# Reading an antibody interface with a TfoX N-terminal domain-containing protein

The starting design is an antibody Fv modelled against a helix and the neighbouring strand and loops of a TfoX N-terminal domain-containing protein.

Target: MHSDPGLVARVRDHIGRTRGVSEKVMFGGVAFFLDGNIVAGVWHEDLIARLGPAAADALDEPHVRPFDITGRPMTNWVMVDPDGIDTQRQLADWLGRALAFVGTLPAKPLKPRRS

Starting design: VH: QVKLVESGGGVVQPGRSLRLSCEASGFTFSDYRMHWVRQAPGKGLEWVAVIVLDDDQKYYADSVKGRFTISRDNSKNTVFMQMDSLRAEDTAVYYCHRRYVEGGIITSYWGQGTLVTVSS VL: DIQMTQSPSTLSASVGDRVTITCRASQFIYNYLAWYQQKPGKAPKLLIYKASNLQSGVPSRFSGSGSETHFTLTISSLQPDDVATYYCQESANFLYTFGQGTKVEIK

The two are predicted to dock like this:
């Protein structure tokens, strides 16, 4: 298991009722989509957030690291350590930023989730 | 109130090693990434390395990759740079550097620097 | 990697002159560009962040403009205290890149 079920539940509670949001189990973790575009994910106890260009500034905020699975940071994405999402307000802020960016992207059809 | 103090510079011959330290205070050190930036005498600023929140995530400029190792000890609020196989072109003032964002405002913090001279 | 190109390398002007320094990025960096001032023997000082935002305590004769790949720093009326070297710096990607610097002198 590559995602903390508690954090997944917290993310679902914050954004799961937003129109166009869906979730998938992917690569052993959980990814959340807005109108077919990945917006956030949970990897172990960390939040992955798609911030777009605003990621550049976010990396100078506390508890933030680059999202890097290949040995190179992924532009426009961040990971946030547990201490940066400990409170509901902190989590909501990160998710709000991600939703704001991804909401500017063209919508994509999602493939139906099979469970 | 934020303070960064570099130390460990000196004069060494090519091929030798030095270890730089940067002691930090006035902020929660473990929450932030830390950079080394260098400046050769009479030359411009060159980014050298960054270490993210812990000792596992590190990135280097191509000019130092394989020779320099950045590290940190969060219990001592200190960032280090081990510099091996030093070359004349590594002669520079080395700055410890951090940026900080609060309320959309960016603040930049620098130490006074420590001079490394590599000469025969 | 992003390449940052400043021009000119050296600029000589009279007190009161309008001075413009340019910085070009090899890639689109939006507005994630900072300008630093550095005087001899001192650490760099942040003047402008995010292309056009003046840092607290910086005289209003300094201004920044531009976005995407072309940026300028302007000193509206050069003063003796402005003799320094100026650097642009991008932070659009995780790893920083500095321009090579522009030395500003009084004639």
């Amino acid at each position: 298991m590559h995602s903390d079920p508690g954090l997944v539940a917290r993310v679902r509670d914050h954004i799961g009722r937003t129109r166009g949001v869906s979730e998938k189990v992917m690569f052993g973790g959980v990814a959340f989509f807005l109108d077919g575009n990945i917006v956030a994910g949970v990897w172990h106890e960390d939040l992955i957030a798609r911030l777009g260009p605003a990621a550049a500034d976010a990396l100078d905020e506390p508890h933030v690291r680059p999202f890097d699975i290949t040995g190179r940071p992924m532009t426009n994405w961040v990971m946030v350590d547990p201490d940066g999402i400990d409170t509901q307000r902190q989590l909501a802020d990160w998710l709000g930023r991600a939703l704001a960016f991804v909401g500017t992207l063209p919508a994509k059809p999602l493939k139906p989730r099979r469970s | 109130q934020v303070k960064l103090v570099e130390s460990g510079g000196g004069v060494v011959q090519p091929g030798r090693s030095l270890r730089l330290s940067c002691e930090a205070s006035g902020f929660t050190f473990s929450d932030y990434r830390m950079h080394w930036v260098r400046q050769a005498p009479g030359k411009g600023l060159e980014w050298v390395a960054v270490i993210v929140l812990d000792d596992d995530q590190k990135y280097y400029a191509d000019s130092v990759k394989g020779r320099f190792t950045i590290s940190r000890d969060n219990s001592k609020n200190t960032v280090f740079m081990q510099m091996d196989s030093l070359r004349a072109e590594d002669t520079a003032v080395y700055y410890c550097h951090r940026r900080y964002v609060e309320g959309g405002i960016i603040t930049s913090y620098w130490g006074q620097g420590t001079l490394v001279t590599v000469s025969s | 990697d992003i390449q940052m190109t400043q021009s000119p390398s050296t600029l000589s002007a009279s007190v009161g002159d309008r001075v413009t320094i340019t910085c070009r990025a090899s890639q689109f960096i939006y507005n994630y560009l900072a300008w630093y001032q550095q005087k001899p023997g001192k650490a760099p000082k942040l003047l402008i962040y995010k292309a056009s935002n003046l840092q607290s305590g910086v005289p209003s004769r300094f201004s920044g403009s531009g976005s995407e790949t072309h940026f300028t720093l302007t000193i509206s009326s050069l003063q003796p205290d402005d003799v320094a070297t100026y650097y642009c710096q991008e932070s659009a990607n995780f790893l920083y890149t500095f321009g090579q610097g522009t030395k500003v002198e009084i004639k």

Residues are numbered sequentially along each chain, not by an antibody scheme. The light chain lies along the target's helix around P53 and D57 and reaches its P73 and T75. Heavy-chain CDR-H1 and CDR-H3 meet the target from L59 to H63, while CDR-H2 covers its R65, P66 and D68.

Nothing here was measured in a lab: every structure and every outcome comes from computation.

## Candidate 1: heavy-chain V52->G

Heavy-chain V52, in CDR-H2, rests against target R65 and P66. What happens when glycine removes its side chain?

Prediction: Affinity is predicted to increase, and the mutation is kept. G52 makes no lasting contact. Heavy-chain Q57 trades its hydrogen bond to target R65 for packing, and light-chain F94 leaves target P66. The contacts offer no clear explanation, though a branched hydrophobic group may sit poorly beside the charged arginine.

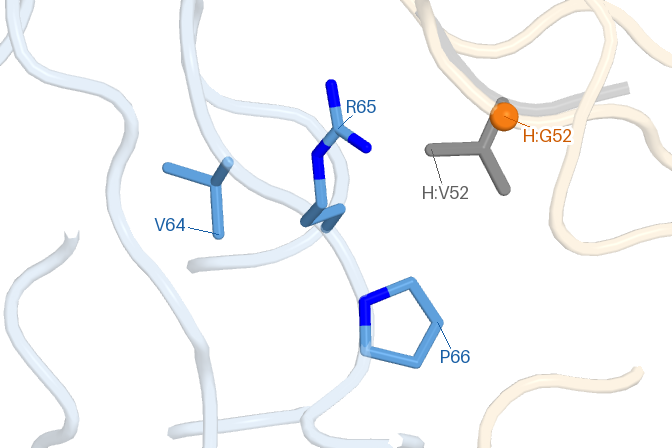
Heavy-chain V52->G beside target V64, R65 and P66, with the old side chain gray, the new one orange and target residues blue. Throughout, dashed lines are the polar contacts of just the one model drawn; some don't hold up in repeat predictions, and the text doesn't count them.

## Candidate 2: heavy-chain D31->S

In CDR-H1, heavy-chain D31 touches target P62 and H63 and shares a backbone hydrogen bond with H63. How does a small, neutral serine compare?

Prediction: Predicted affinity increases, so S31 joins G52. Serine keeps the backbone bond and the P62 contact but no longer packs against H63, and light-chain N93 now leans on target T75. Shedding a negative charge near the target's acidic D60 and E61 may be what helps.

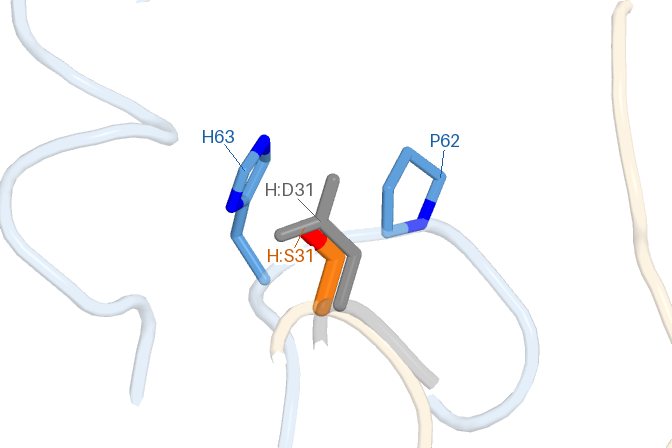
Heavy-chain D31->S with target P62 and H63.

## Candidate 3: heavy-chain G52->E

Heavy-chain G52 has no steady partner on the target. Does a long, acidic side chain suit this space?

Prediction: The modelled affinity increases, and E52 replaces the glycine in the best design so far. It lies against target R65 and P66. Heavy-chain Y32 gains contact with target E61, while heavy-chain R33 gives up its bonds to target L59 and D60 and rests against L59. An unfavorable approach between heavy-chain D54 and target D81, both negative, also disappears. Glutamate plausibly complements the positive R65, although no salt bridge joins them.

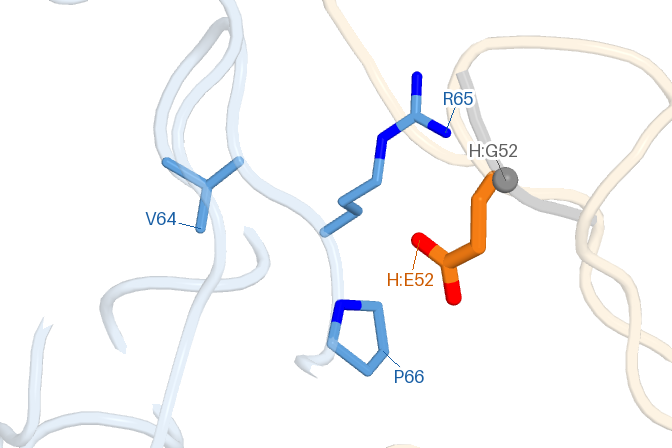
Heavy-chain G52->E with target V64, R65 and P66.

## Candidate 4: heavy-chain E52->L

Heavy-chain E52 sits against target R65 and P66. Can leucine, similar in size but nonpolar, do the same job?

Prediction: Predicted affinity decreases sharply, and E52 stays. The complex cannot be modelled with confidence, so there are no new contacts to read. Together with the valine result, this suggests that the site dislikes branched hydrophobic side chains.

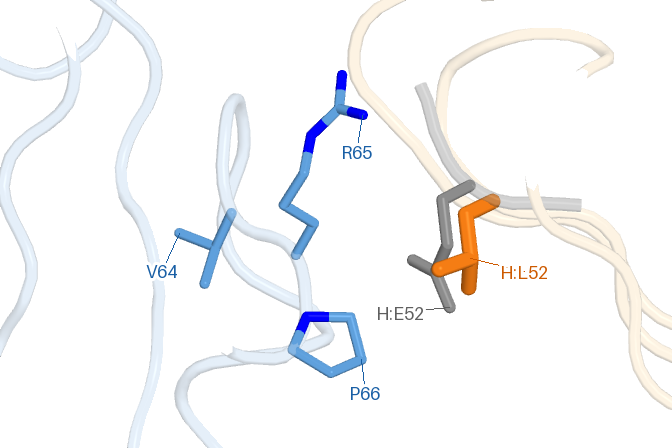
Heavy-chain E52->L with target V64, R65 and P66.

## Candidate 5: light-chain Y96->D

In the best design so far, light-chain Y96 of CDR-L3 hydrogen-bonds to target D60. What does aspartate do here?

Prediction: A large decrease in predicted affinity leaves Y96 in place. D96 has no stable contact with the target. It is probably too short to reach, and its charge would repel D60.

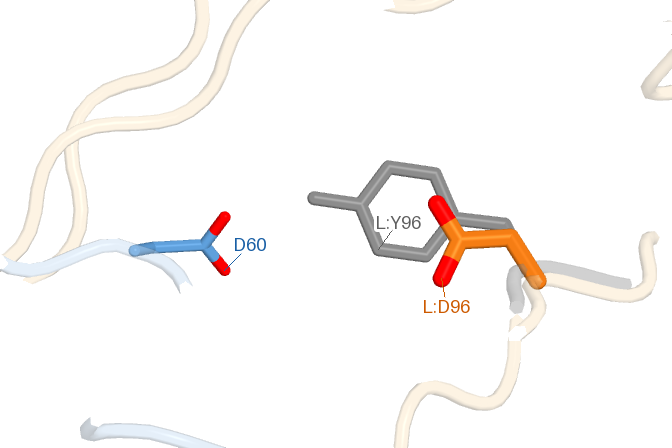
Light-chain Y96->D with target D60.

## Candidate 6: heavy-chain Q57->L

Heavy-chain Q57, in CDR-H2, hydrogen-bonds to the backbone of target P66. How does a hydrophobic leucine fare?

Prediction: Affinity is expected to decrease, so Q57 remains. Leucine touches target R65 and D68, and heavy-chain Y59 gains contact with target P66. This extra packing apparently cannot repay the lost hydrogen bond.

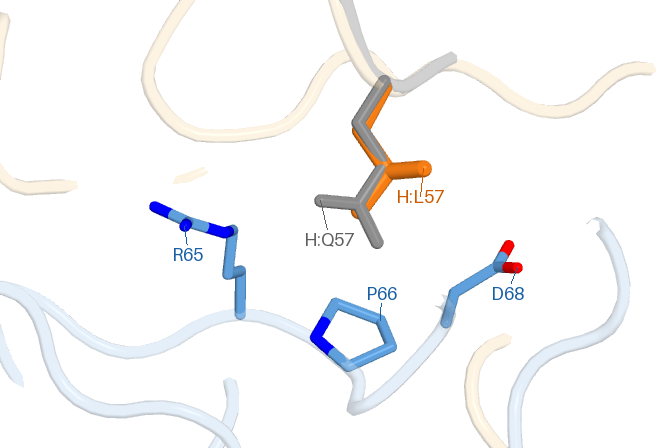
Heavy-chain Q57->L with target R65, P66 and D68.

## Candidate 7: heavy-chain S31->H

Heavy-chain S31 touches target P62 and bonds to H63 through the backbone. Does a histidine ring change matters?

Prediction: Predicted affinity is about the same, and S31 is retained. Histidine preserves both interactions and adds packing against target H63. The backbone bond, which needs no particular side chain, may matter more than added surface.

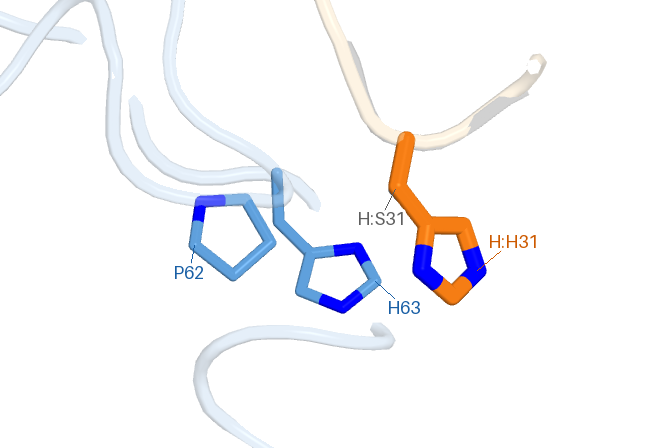
Heavy-chain S31->H with target P62 and H63.

## Candidate 8: light-chain Y32->V

Light-chain Y32, in CDR-L1, covers target P53, A56 and D57 and hydrogen-bonds to the backbone of P53 and A54. What follows from a smaller valine?

Prediction: The computed affinity decreases, and the mutation is dropped. Valine reaches only target A56. Light-chain Y96 loses its bond to target D60, while heavy-chain Y32 gains contact with that aspartate. Valine seems to lack both the breadth and the polar tip to hold the helix.

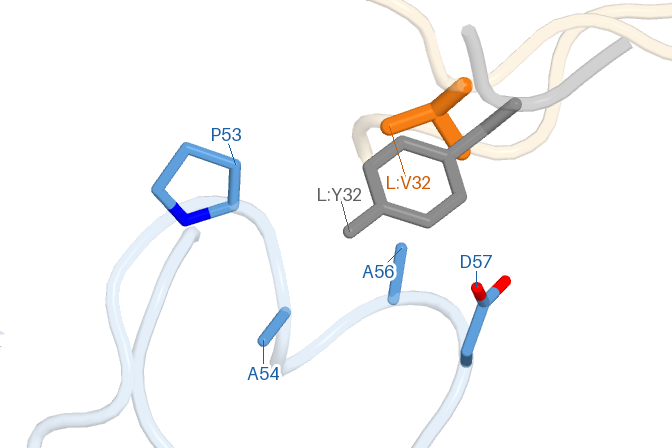
Light-chain Y32->V with target P53, A54, A56 and D57.

## Candidate 9: light-chain Y32->W

The same tyrosine lies along the target helix, bonded to the backbone at P53 and A54. What about a larger aromatic ring?

Prediction: Tryptophan decreases predicted affinity, so tyrosine stays. W32 spreads over target P53, A54, A56 and D57 and keeps the bond to P53, but not the one to A54. Coverage alone looks insufficient, and the placement of tyrosine's hydroxyl probably counts.

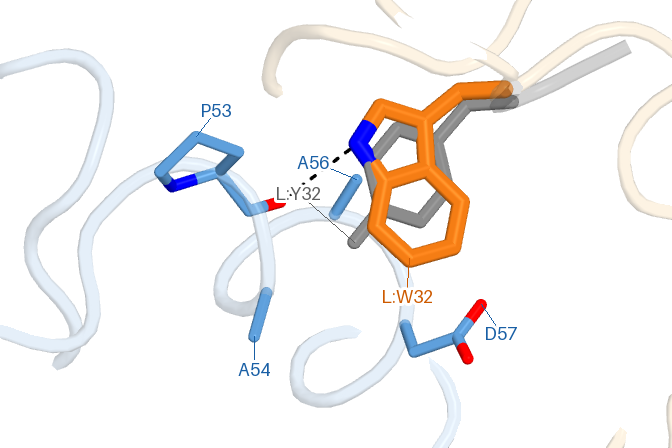
Light-chain Y32->W with target P53, A54, A56 and D57.

## Candidate 10: heavy-chain S31->N

Heavy-chain S31 meets target P62 and the backbone of H63. Does an asparagine amide make a difference?

Prediction: Little changes in predicted affinity, and serine is kept. N31 holds the existing contacts and adds packing and a hydrogen bond with target H63. Serine, histidine and asparagine perform alike, which supports the idea that aspartate's charge was the drawback.

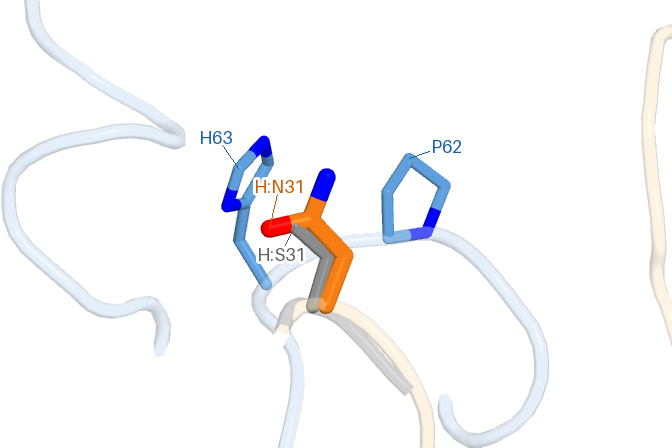
Heavy-chain S31->N with target P62 and H63.

## Candidate 11: light-chain Y30->F

Light-chain Y30, in CDR-L1, leans on target P53. What is the effect of removing its hydroxyl?

Prediction: The modelled affinity holds roughly steady, and Y30 remains. Phenylalanine meets P53 as well, so the ring probably supplies this contact by itself.

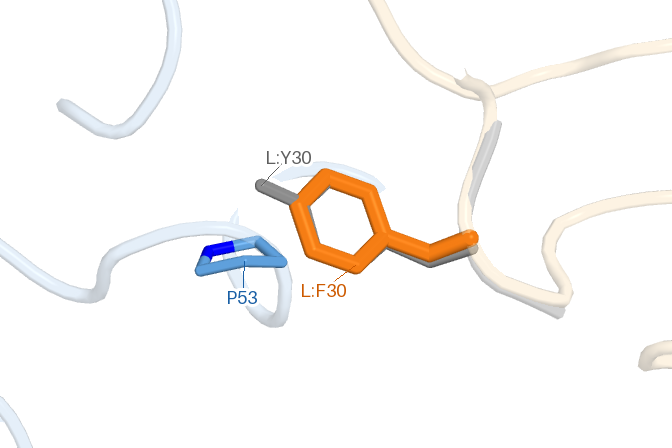
Light-chain Y30->F with target P53.

## Candidate 12: heavy-chain R99->H

Heavy-chain R99, in CDR-H3, lies against target D60 and forms a salt bridge with it. Can histidine stand in?

Prediction: Predicted affinity decreases steeply, and R99 is retained. The antibody adopts a different pose, in which H99 makes no steady target contact. Histidine is shorter and mostly uncharged, so the salt bridge it loses probably helps anchor the original pose.

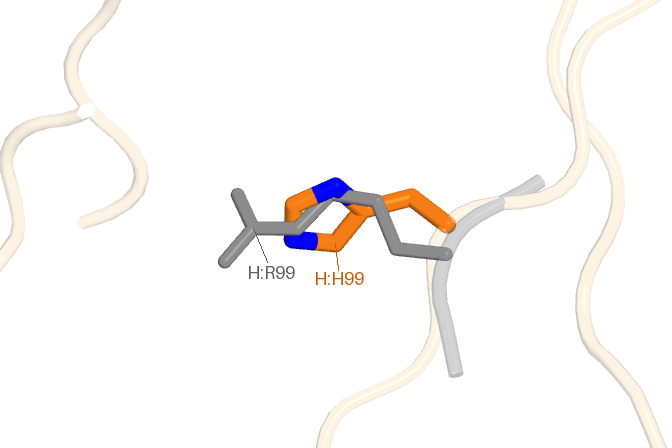
Heavy-chain R99->H, with the old binder laid onto the new pose and no target residue close enough to draw.

## Candidate 13: light-chain Y96->H

Light-chain Y96 hydrogen-bonds to target D60. How does another polar ring compare?

Prediction: Here the expected affinity decreases, and Y96 stays. Histidine only grazes D60. Like aspartate it seems too short for the bond, but it brings no repelling charge, which may explain the milder loss.

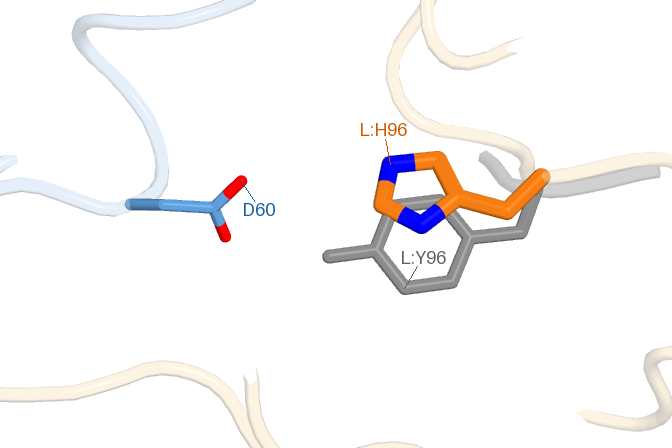
Light-chain Y96->H with target D60.

## Candidate 14: heavy-chain Y59->N

Heavy-chain Y59, in CDR-H2, hydrogen-bonds to target D68 and rests on P73. What happens with a compact polar residue?

Prediction: The result is a large decrease in predicted affinity, so Y59 is kept. N59 loses steady contact with the target, and the bonds from light-chain N93 to target T75 and light-chain Y96 to target D60 break. Heavy-chain R33 regains its salt bridge with target D60, and light-chain F94 meets target M74 and T75. Tyrosine's reach and ring likely brace this side of the interface.

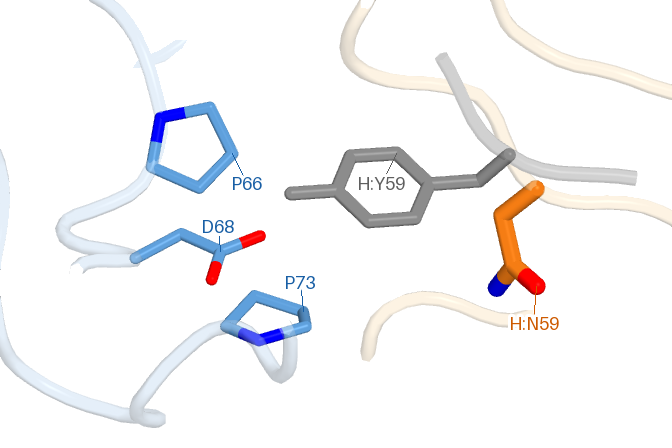
Heavy-chain Y59->N with target P66, D68 and P73.

## Candidate 15: light-chain S91->E

Light-chain S91, in CDR-L3, just brushes target A56. Does a longer, charged glutamate suit the spot?

Prediction: Affinity is predicted to decrease greatly, and S91 remains. Glutamate still only skims A56, and light-chain Y32 loses contact with target D57. The contacts explain little of so large a drop, but crowding or repulsion from target D57 and D60 could contribute.

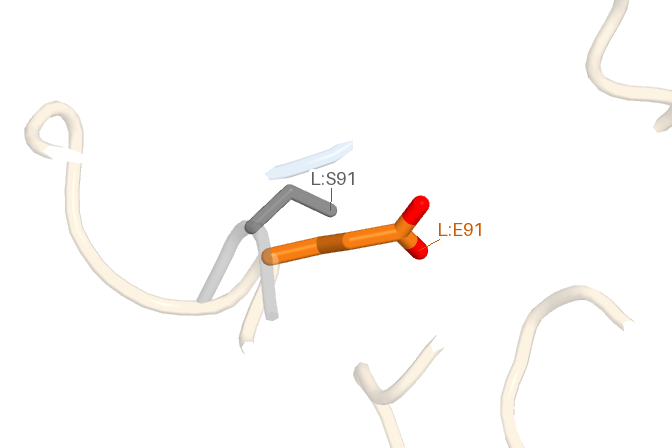
Light-chain S91->E, with no target residue close enough to draw.

## The resulting design

The best design overall is candidate 3, which differs from the start by heavy-chain D31->S + V52->E. Its predicted affinity is far higher than the starting design's, and its interface is modelled with confidence.

Final design: VH: QVKLVESGGGVVQPGRSLRLSCEASGFTFSSYRMHWVRQAPGKGLEWVAVIELDDDQKYYADSVKGRFTISRDNSKNTVFMQMDSLRAEDTAVYYCHRRYVEGGIITSYWGQGTLVTVSS VL: DIQMTQSPSTLSASVGDRVTITCRASQFIYNYLAWYQQKPGKAPKLLIYKASNLQSGVPSRFSGSGSETHFTLTISSLQPDDVATYYCQESANFLYTFGQGTKVEIK

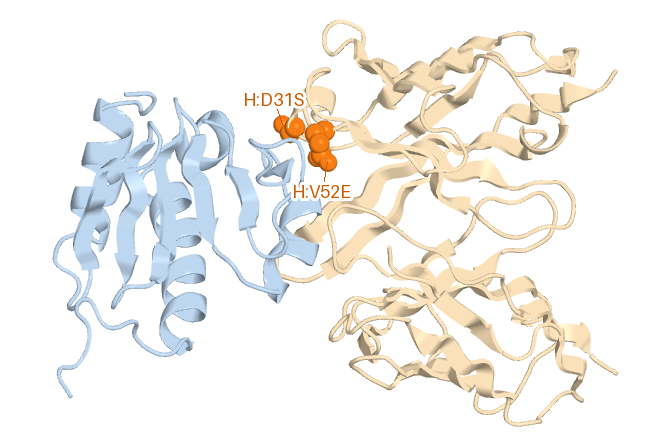
The whole final complex, with the target pale blue, the binder pale orange and side chains that differ from the start as orange spheres.

## What this target wants from a binder

On the target's acidic helix, the predictions favor long side chains that donate hydrogen bonds or carry positive charge. Heavy-chain R99 and light-chain Y96 engage target D60, and light-chain K50, never varied here, pairs with target D57. Tyrosines at light-chain 32 and heavy-chain 59 combine a ring against a target proline with hydrogen bonding. At light-chain 30, tyrosine or phenylalanine serves.

Around target R65 and P66, the predictions favor polar residues: glutamate at heavy-chain 52 and glutamine at heavy-chain 57, alongside the untested heavy-chain D54, which forms a salt bridge with R65. Heavy-chain 31 accepts serine, histidine or asparagine, each keeping the backbone bond to target H63.

They argue against acidic residues at heavy-chain 31 and light-chain 91 and 96, branched hydrophobic residues at heavy-chain 52 and 57, and replacements that sacrifice an existing bond from heavy-chain R99, heavy-chain Y59, light-chain Y32 or light-chain Y96.